The binder covers a highly charged surface, made mostly of β-strands, on the putative beta-lactamase-inhibitor-like PepSY-like domain-containing protein from a Bryobacterales bacterium. It is a 93-residue minibinder that meets this surface with helices 1, 3 and 4.

Target sequence, possibly one domain of the protein: MKNYLALTALILTRAFAADTNTETKIKMKDLPVAVQNAVAGQRGNATLKGLTREVEDGTTLYEAEFKVNGRGRDVSFDESGNLVSVEEEVALDSIPAAARDAIKSRAAEGKIKFVEKVTKGSVMYYEAQVKTGRADSEVKVNADGSPVQ

Starting binder: DREELNRREVIRHLRRIIRRLRIKGFEELRILAREVLRIIRNSEDPEDRKRRLRILKEKMSEYIDENDDLSRDELREEYKIFKRLRRLIRRVE

Structure prediction before any mutation:
């Protein structure tokens, strides 16, 4: 009897924690109106590729996946339509020279697969995905080429 | 306790990534991520776990490189998810 009750309590606790984290495809009409407006405000002439709702530990984020001139641009919003982050693929030769040079230097002999401009609130940096042999790594730099903490 | 809490947190994040891989249609990466989940949940030997997880990371990297049919956008999406997987694996290696 005691073991039965302990198992039941443990299962319920785990079920609650596990059930709070979800990720689903959604349609524009399924967004809160504030988020619909925010998505429209970020679109410009981009193609909207998809919308995703993500819930993690009670926090809900919405992600709009855009394609701009053949490159991906991912924008995340909170439930109130506030901009949380922007991740945009950029050409290596389009970023500040100091950032480009630092990425090239730190990549060394590795192949630079992608470069993204990442904006989170007031923080902005560039991130390169680098493959050296069979190993994959990331290089993050500020616009002046200094390392991102 | 601290290790168990860290492991539980990694498992939660990994399940979320597996759901994202299903949504994006990255089936091969999803299969490999499920193998990572199995190892983390069942591993008893830290050195064996580290070795097996390294092999899976290399398989993921090889799969992404060998799939020349991927669009630029798909490759970028796969690399972003692979980055998240590598970060989770580092927490439990």
């Amino acid at each position: 009897m005691k073991n039965y009750l302990a198992l039941t309590a443990l299962i319920l606790t785990r079920a609650f924690a596990a059930d709070t984290n979800t990720e689903t495809k959604i349609k524009m009409k399924d967004l809160p109106v504030a988020v619909q407006n925010a998505v429209a405000g970020q679109r410009g002439n981009a193609t909207l590729k998809g919308l995703t709702r993500e819930v993690e530990d009670g926090t809900t984020l919405y992600e709009a996946e855009f394609k701009v001139n053949g490159r991906g641009r991912d924008v995340s919003f909170d439930e109130s339509g506030n901009l949380v982050s922007v991740e945009e693929e950029v050409a290596l030769d389009s970023i500040p020279a100091a950032a480009r040079d630092a990425i090239k230097s730190r990549a060394a002999e590795g192949k630079i697969k992608f470069v993204e401009k990442v904006t989170k609130g007031s923080v902005m940096y560039y991130e390169a995905q680098v493959k050296t042999g069979r190993a994959d790594s990331e290089v993050k730099v500020n616009a002046d080429g200094s390392p991102v903490q | 306790d601290r290790e168990e809490l860290n492991r539980r947190e990694v498992i939660r994040h990994l399940r979320r990534i597996i759901r994202r891989l299903r949504i994006k249609g990255f089936e091969e990466l999803r299969i490999l991520a499920r193998e990572v989940l199995r190892i983390i949940r069942n591993s008893e030997d830290p050195e064996d776990r580290k070795r097996r997880l390294r092999i899976l990371k290399e398989k993921m990297s090889e799969y992404i490189d060998e799939n020349d049919d991927l669009s630029r956008d798909e490759l970028r999406e796969e690399y972003k998810i692979f980055k998240r997987l590598r970060r989770l694996i580092r927490r439990v290696e």

Every statement about binding rests on scoring the interfaces of predicted structures, so neither structures nor outcomes are measured. All substitutions are in the binder, and each variant is compared with the parent sequence, the best design so far.

H13K, in helix 1, replaces a histidine that lies against target Glu56 and hydrogen bonds to it. Predicted binding is essentially unchanged, and His13 stays. The lysine only grazes Glu56, suggesting that this contact contributes little.

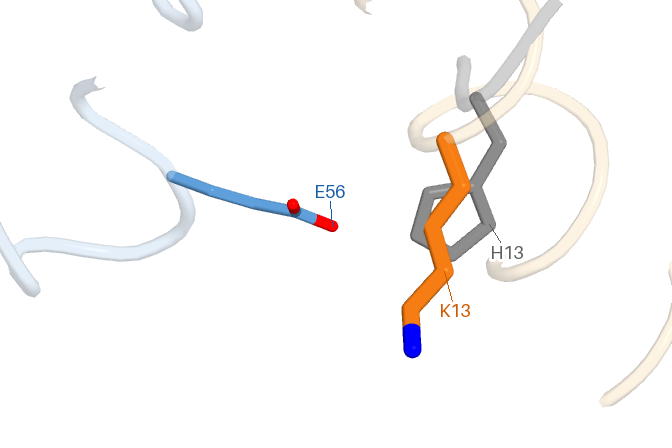
H13K beside target Glu56, with the old side chain in gray, the new one in orange and the target in blue. These views use one predicted model apiece and draw its polar contacts as dashes; only those that persist from model to model count as bonds in the text.

K80R, in helix 4, alters a lysine that forms salt bridges with target Asp74, Glu87 and Glu116. The variant comes out behind in the prediction and is dropped. Arginine keeps the bridges but no longer packs against Glu116, and binder Arg76 and Arg86 lose hydrogen bonds. The charge is the same, so shape may be responsible.

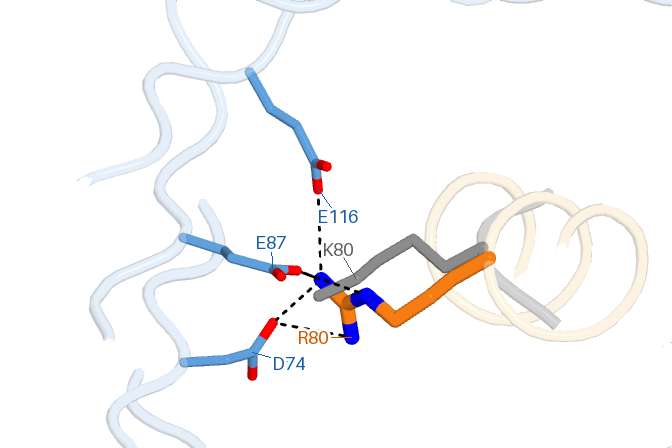
K80R among target Asp74, Glu87 and Glu116.

L75K changes a helix 4 leucine resting on target Phe114. Predicted affinity is higher, and this becomes the parent sequence. The lysine has no lasting contact with the target, and some interactions elsewhere disappear, so the contacts do not explain the gain.

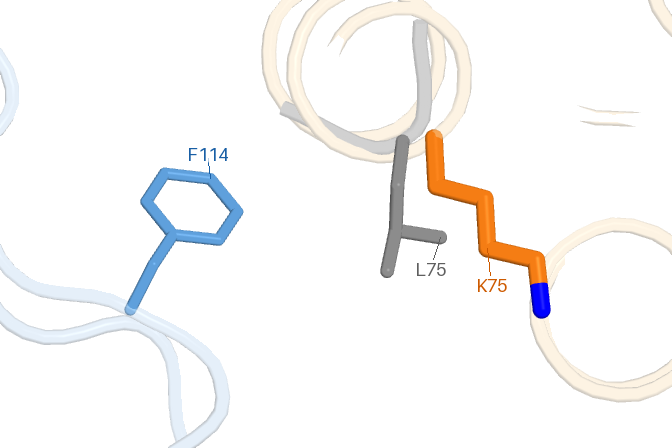
L75K near target Phe114.

R76K shortens a helix 4 side chain that lies across target Gly72, Glu89 and Phe114 and pairs with Asp74, Glu89 and Glu116. This is expected to reduce affinity, so Arg76 remains. Lysine holds only Glu89, probably because its small amine cannot cover as much surface as arginine's flat guanidinium group.

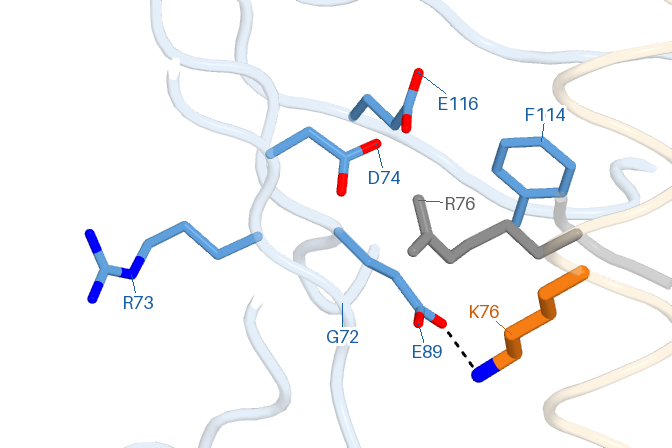
R76K with target Gly72, Asp74, Glu89, Phe114 and Glu116.

D65G/R90Y replaces a helix 3 aspartate bridging target Lys113 and Lys131, and a helix 4 arginine paired with target Glu138. Predicted binding is weaker, and neither is kept. Glycine hardly reaches Lys113, tyrosine finds no stable partner, and helix 1 also loses salt bridges. Lost charge pairing is a likely cause, though the two effects cannot be separated.

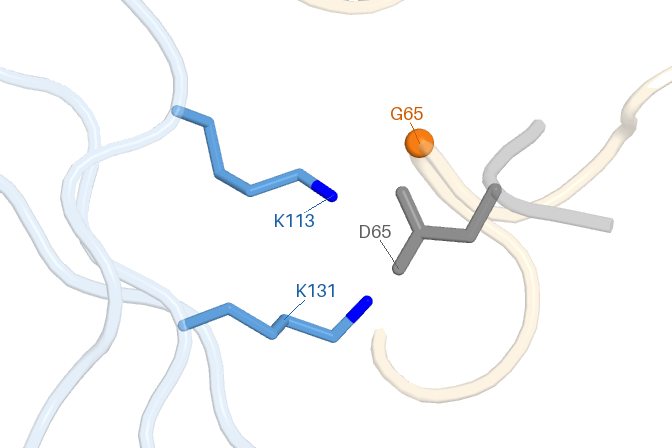
D65G beside target Lys113 and Lys131.

E58Y, in helix 3, exchanges a glutamate that both packs and pairs with target Arg134. The prediction is about level, and the parent sequence stands. Tyrosine still lies against Arg134, so packing may be enough here without the charge.

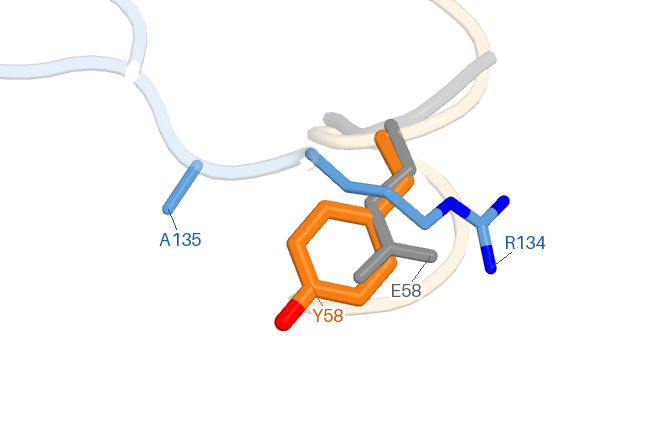
E58Y beside target Arg134 and Ala135.

R20Y/K80R combines the earlier Lys80 substitution with one in helix 1, where Arg20 bridges target Glu23, Glu63 and Glu65. Predicted affinity is far lower, and the variant is discarded. Tyrosine touches target Thr52 and hydrogen bonds to Glu65, while binder Arg80 pairs with target Glu63 and Asp74. K80R alone costs less on the starting sequence, so removing a positive charge from among the glutamates plausibly adds to the penalty.

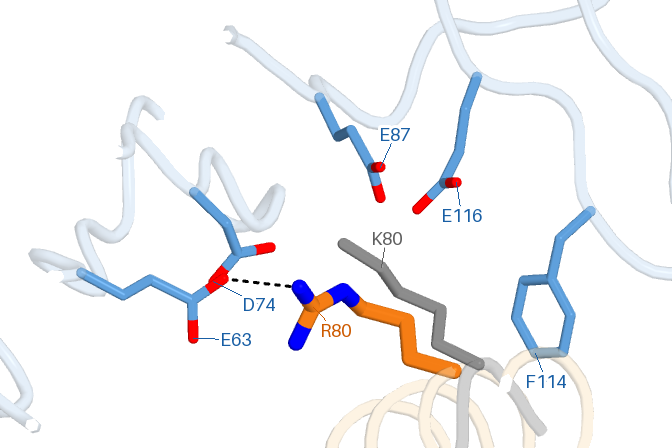
K80R in this double variant, with target Glu63, Asp74, Glu87 and Glu116.

E58L/R86S changes the partner of target Arg134 along with a helix 4 arginine that engages target Gln129, Asp136 and Glu138. The pair falls far behind in the prediction and is set aside. Leucine still packs against Arg134, but serine makes no sustained contact, and binder Arg87 and Arg90 lose salt bridges. Since position 58 tolerates tyrosine, R86S is the likelier cause, though it is not tested alone.

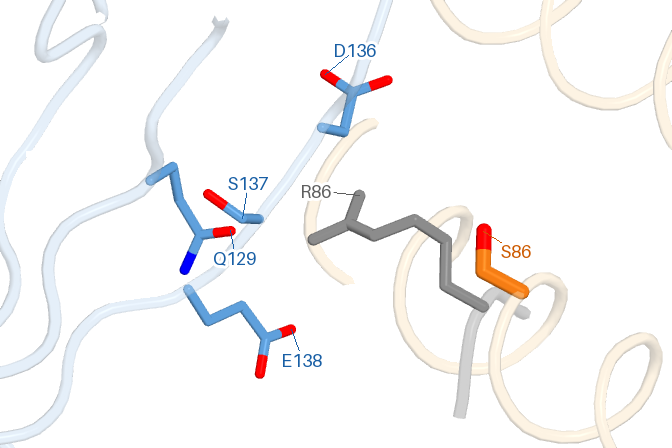
R86S facing target Gln129, Asp136, Ser137 and Glu138.

R72Y/K80R again alters Lys80, now with a helix 4 arginine that pairs with target Glu89, bonds to the Gly70 backbone and sits near the like-charged Arg71. Predicted affinity hardly moves, and neither substitution is adopted. The binder shifts, leaving tyrosine without a steady partner and Arg80 against target Gly72 and Phe114, bridged to Asp74 and Glu116. The cost of K80R apparently depends on its surroundings.

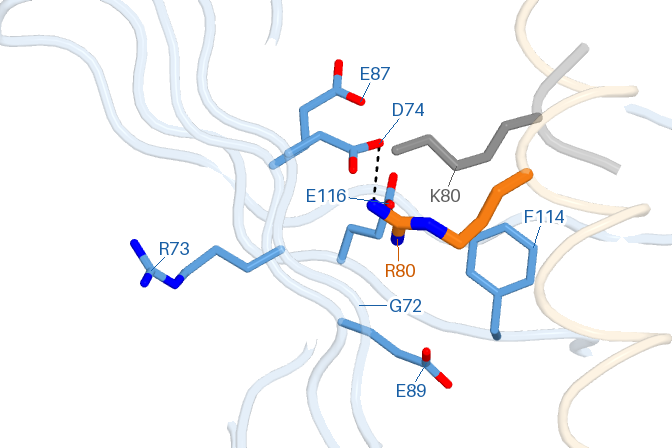
K80R in the R72Y/K80R variant, with target Gly72, Asp74, Phe114 and Glu116.

S61A/R86K replaces a helix 3 serine hydrogen bonded to target Lys131 and Asp136, and the arginine contacting target Gln129, Asp136 and Glu138. Predicted binding is much weaker, so both original residues stay. Alanine merely touches Asp136, while lysine bridges Asp136 and Glu138 but misses Gln129. Lost hydrogen bonds at either position could account for this.

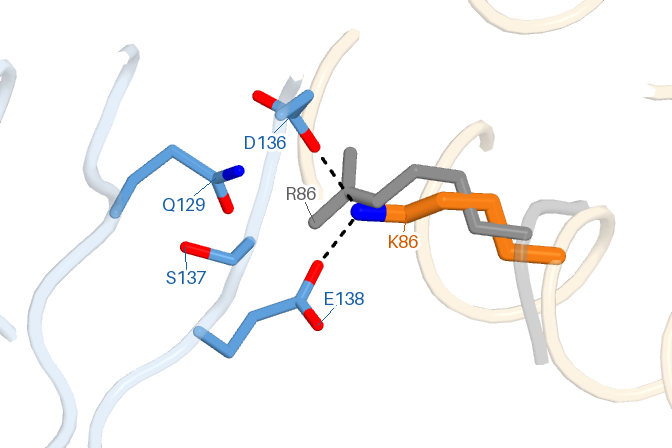
R86K facing target Gln129, Asp136 and Glu138.

E77R reverses the charge of a helix 4 glutamate that pairs with target Lys49 and lies close to target Glu65. The variant comes out ahead in the prediction and is carried forward, together with L75K. In a shifted pose, arginine forms salt bridges with target Glu65 and Asp74 and a hydrogen bond to the Phe66 backbone. Turning repulsion into attraction probably explains the gain.

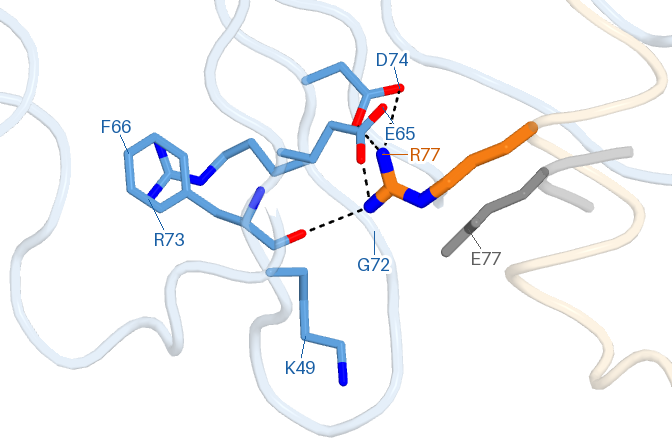
E77R with target Lys49, Glu65, Phe66 and Asp74.

R76Q/R86P replaces two helix 4 arginines, the first bridging target Asp74 and Glu116, the second target Glu138. The combination is expected to reduce affinity sharply and is rejected. The binder cannot be placed reliably, so no new contacts can be read. Lost charges and proline's tendency to break helices are both plausible causes.

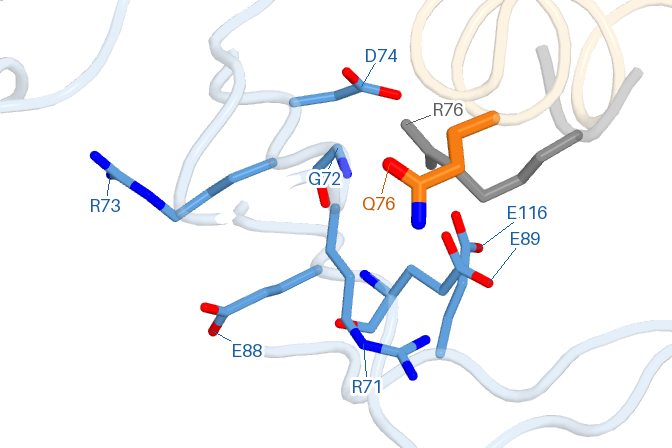
R76Q overlaid on the parent's pose, near target Gly72, Asp74, Glu89 and Glu116.

S61E puts a longer, acidic side chain where serine hydrogen bonds to target Lys131 and Asp136. Predicted affinity is much lower, and Ser61 is retained. Glutamate pairs with target Lys113 and Lys131 but sits beside the negative Asp136, and the binder moves, losing packing against Arg134 and Asp136. Repulsion and bulk seem to outweigh the new bridges.

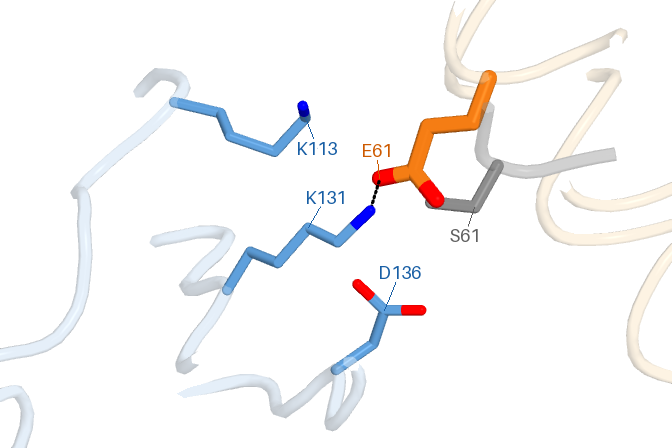
S61E among target Lys113, Lys131 and Asp136.

Y79T/R84L, both in helix 4, replaces a tyrosine lying on target Lys113, Phe114 and Gln129 and an arginine paired with target Glu54. Predicted binding is similar, and the parent sequence is unchanged. Threonine still reaches Phe114 and Gln129, while leucine has no regular partner. Neither the ring nor that salt bridge appears essential.

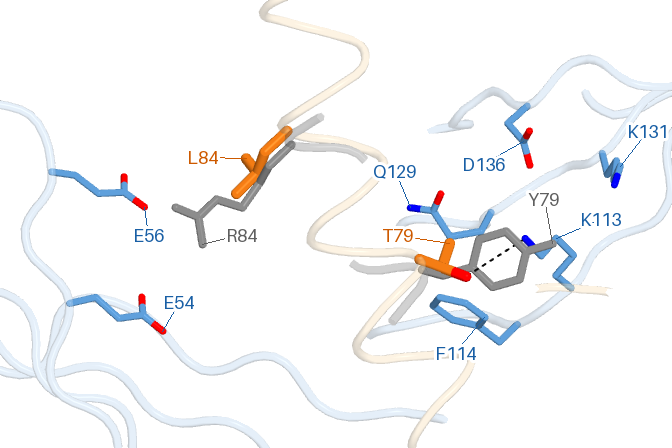
Y79T/R84L with target Glu54, Lys113, Phe114 and Gln129.

R76W/Y79Q changes the same tyrosine and the arginine that spans target Gly72, Asp74, Glu89, Phe114 and Glu116. Together they are expected to enhance affinity, and both enter the parent sequence. Tryptophan covers target Gly72 to Asp74, Glu87 to Glu89, Phe114 and Glu116, and hydrogen bonds to the last. Glutamine hydrogen bonds to target Lys113, Gln129 and Asp136. Broad ring packing and the new polar bonds may both help, but their shares are unknown.

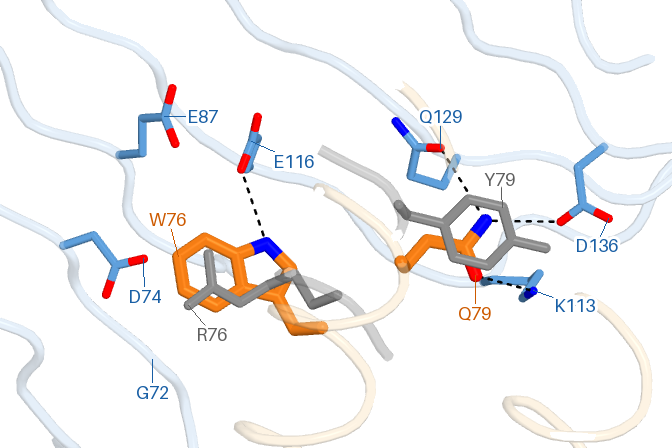
R76W/Y79Q with target Gly72, Asp74, Glu87, Lys113, Glu116, Gln129 and Asp136.

I23V/R72E trims a helix 1 isoleucine touching target Glu23 and Lys25, and reverses the charge of an arginine contacting target Glu89, Phe114 and the Lys113 backbone. The prediction puts this variant far behind, and it is dropped. Neither new residue holds a contact, the pose changes, and binder Trp76 leaves target Asp74. Reduced packing, an acid near Glu89, or both may be responsible.

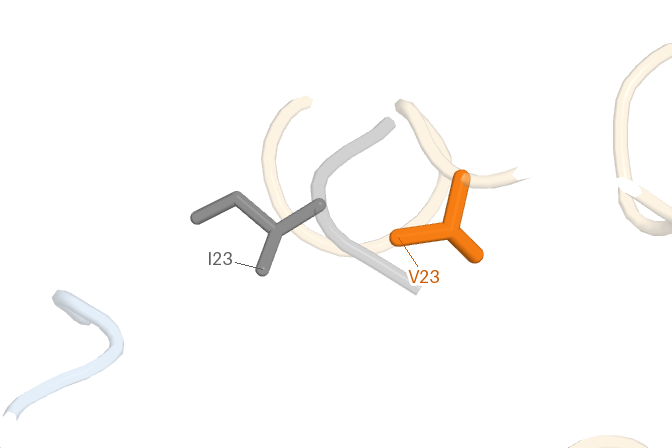
I23V with the old binder overlaid on the new pose and no target residue near enough to draw.

R16Y replaces a helix 1 arginine that pairs with target Asp19 and rests against Asn21. Predicted affinity is about the same, so Arg16 stays. Tyrosine keeps only the Asn21 contact, suggesting that the salt bridge to this loop is dispensable.

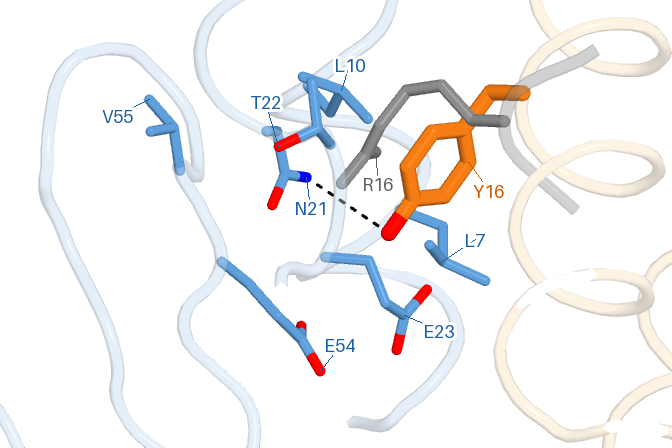
R16Y near target Asn21, Thr22, Glu23 and Glu54.

The best design overall carries L75K/R76W/E77R/Y79Q. Its predicted binding is far stronger than that of the starting binder, and its interface is modelled with confidence.

Final binder: DREELNRREVIRHLRRIIRRLRIKGFEELRILAREVLRIIRNSEDPEDRKRRLRILKEKMSEYIDENDDLSRDEKWREQKIFKRLRRLIRRVE

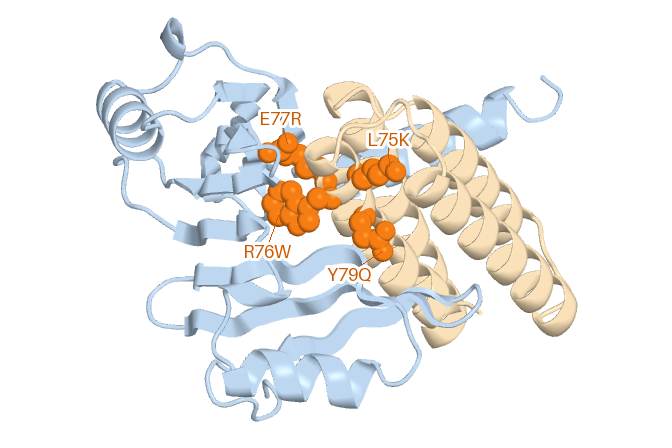
The final complex, with the target in pale blue, the binder in pale orange and the substituted side chains as orange spheres.

The predictions favor a binder that anchors helix 4 across the target's strands. Position 76 appears to suit a broad, flat side chain: arginine does better than lysine, and tryptophan does better still when accompanied by a hydrogen-bonding glutamine at 79. Around it, positive charges meet the target's acids, with binder Arg77 at Glu65 and Asp74, binder Lys80 at Asp74 and Glu87, and binder Arg86 at Asp136 and Glu138. Lysine is preferred to leucine at 75, for no evident contact reason. On helix 3, small, polar Ser61 and acidic Asp65 suit the area around target Lys131, while on helix 1, Arg20 and Lys24 face target glutamates and Ile23 adds packing.

The predictions disfavor glutamate at binder positions 61 and 77, where it sits beside target acids, and show that swapping lysine and arginine at 76 or 80 can be costly. Every variant that replaces Arg86, Arg20 or Ile23 falls far behind in the prediction, always alongside a second substitution, so keeping these residues is the cautious choice. Binder positions 13, 16 and 84 appear more forgiving.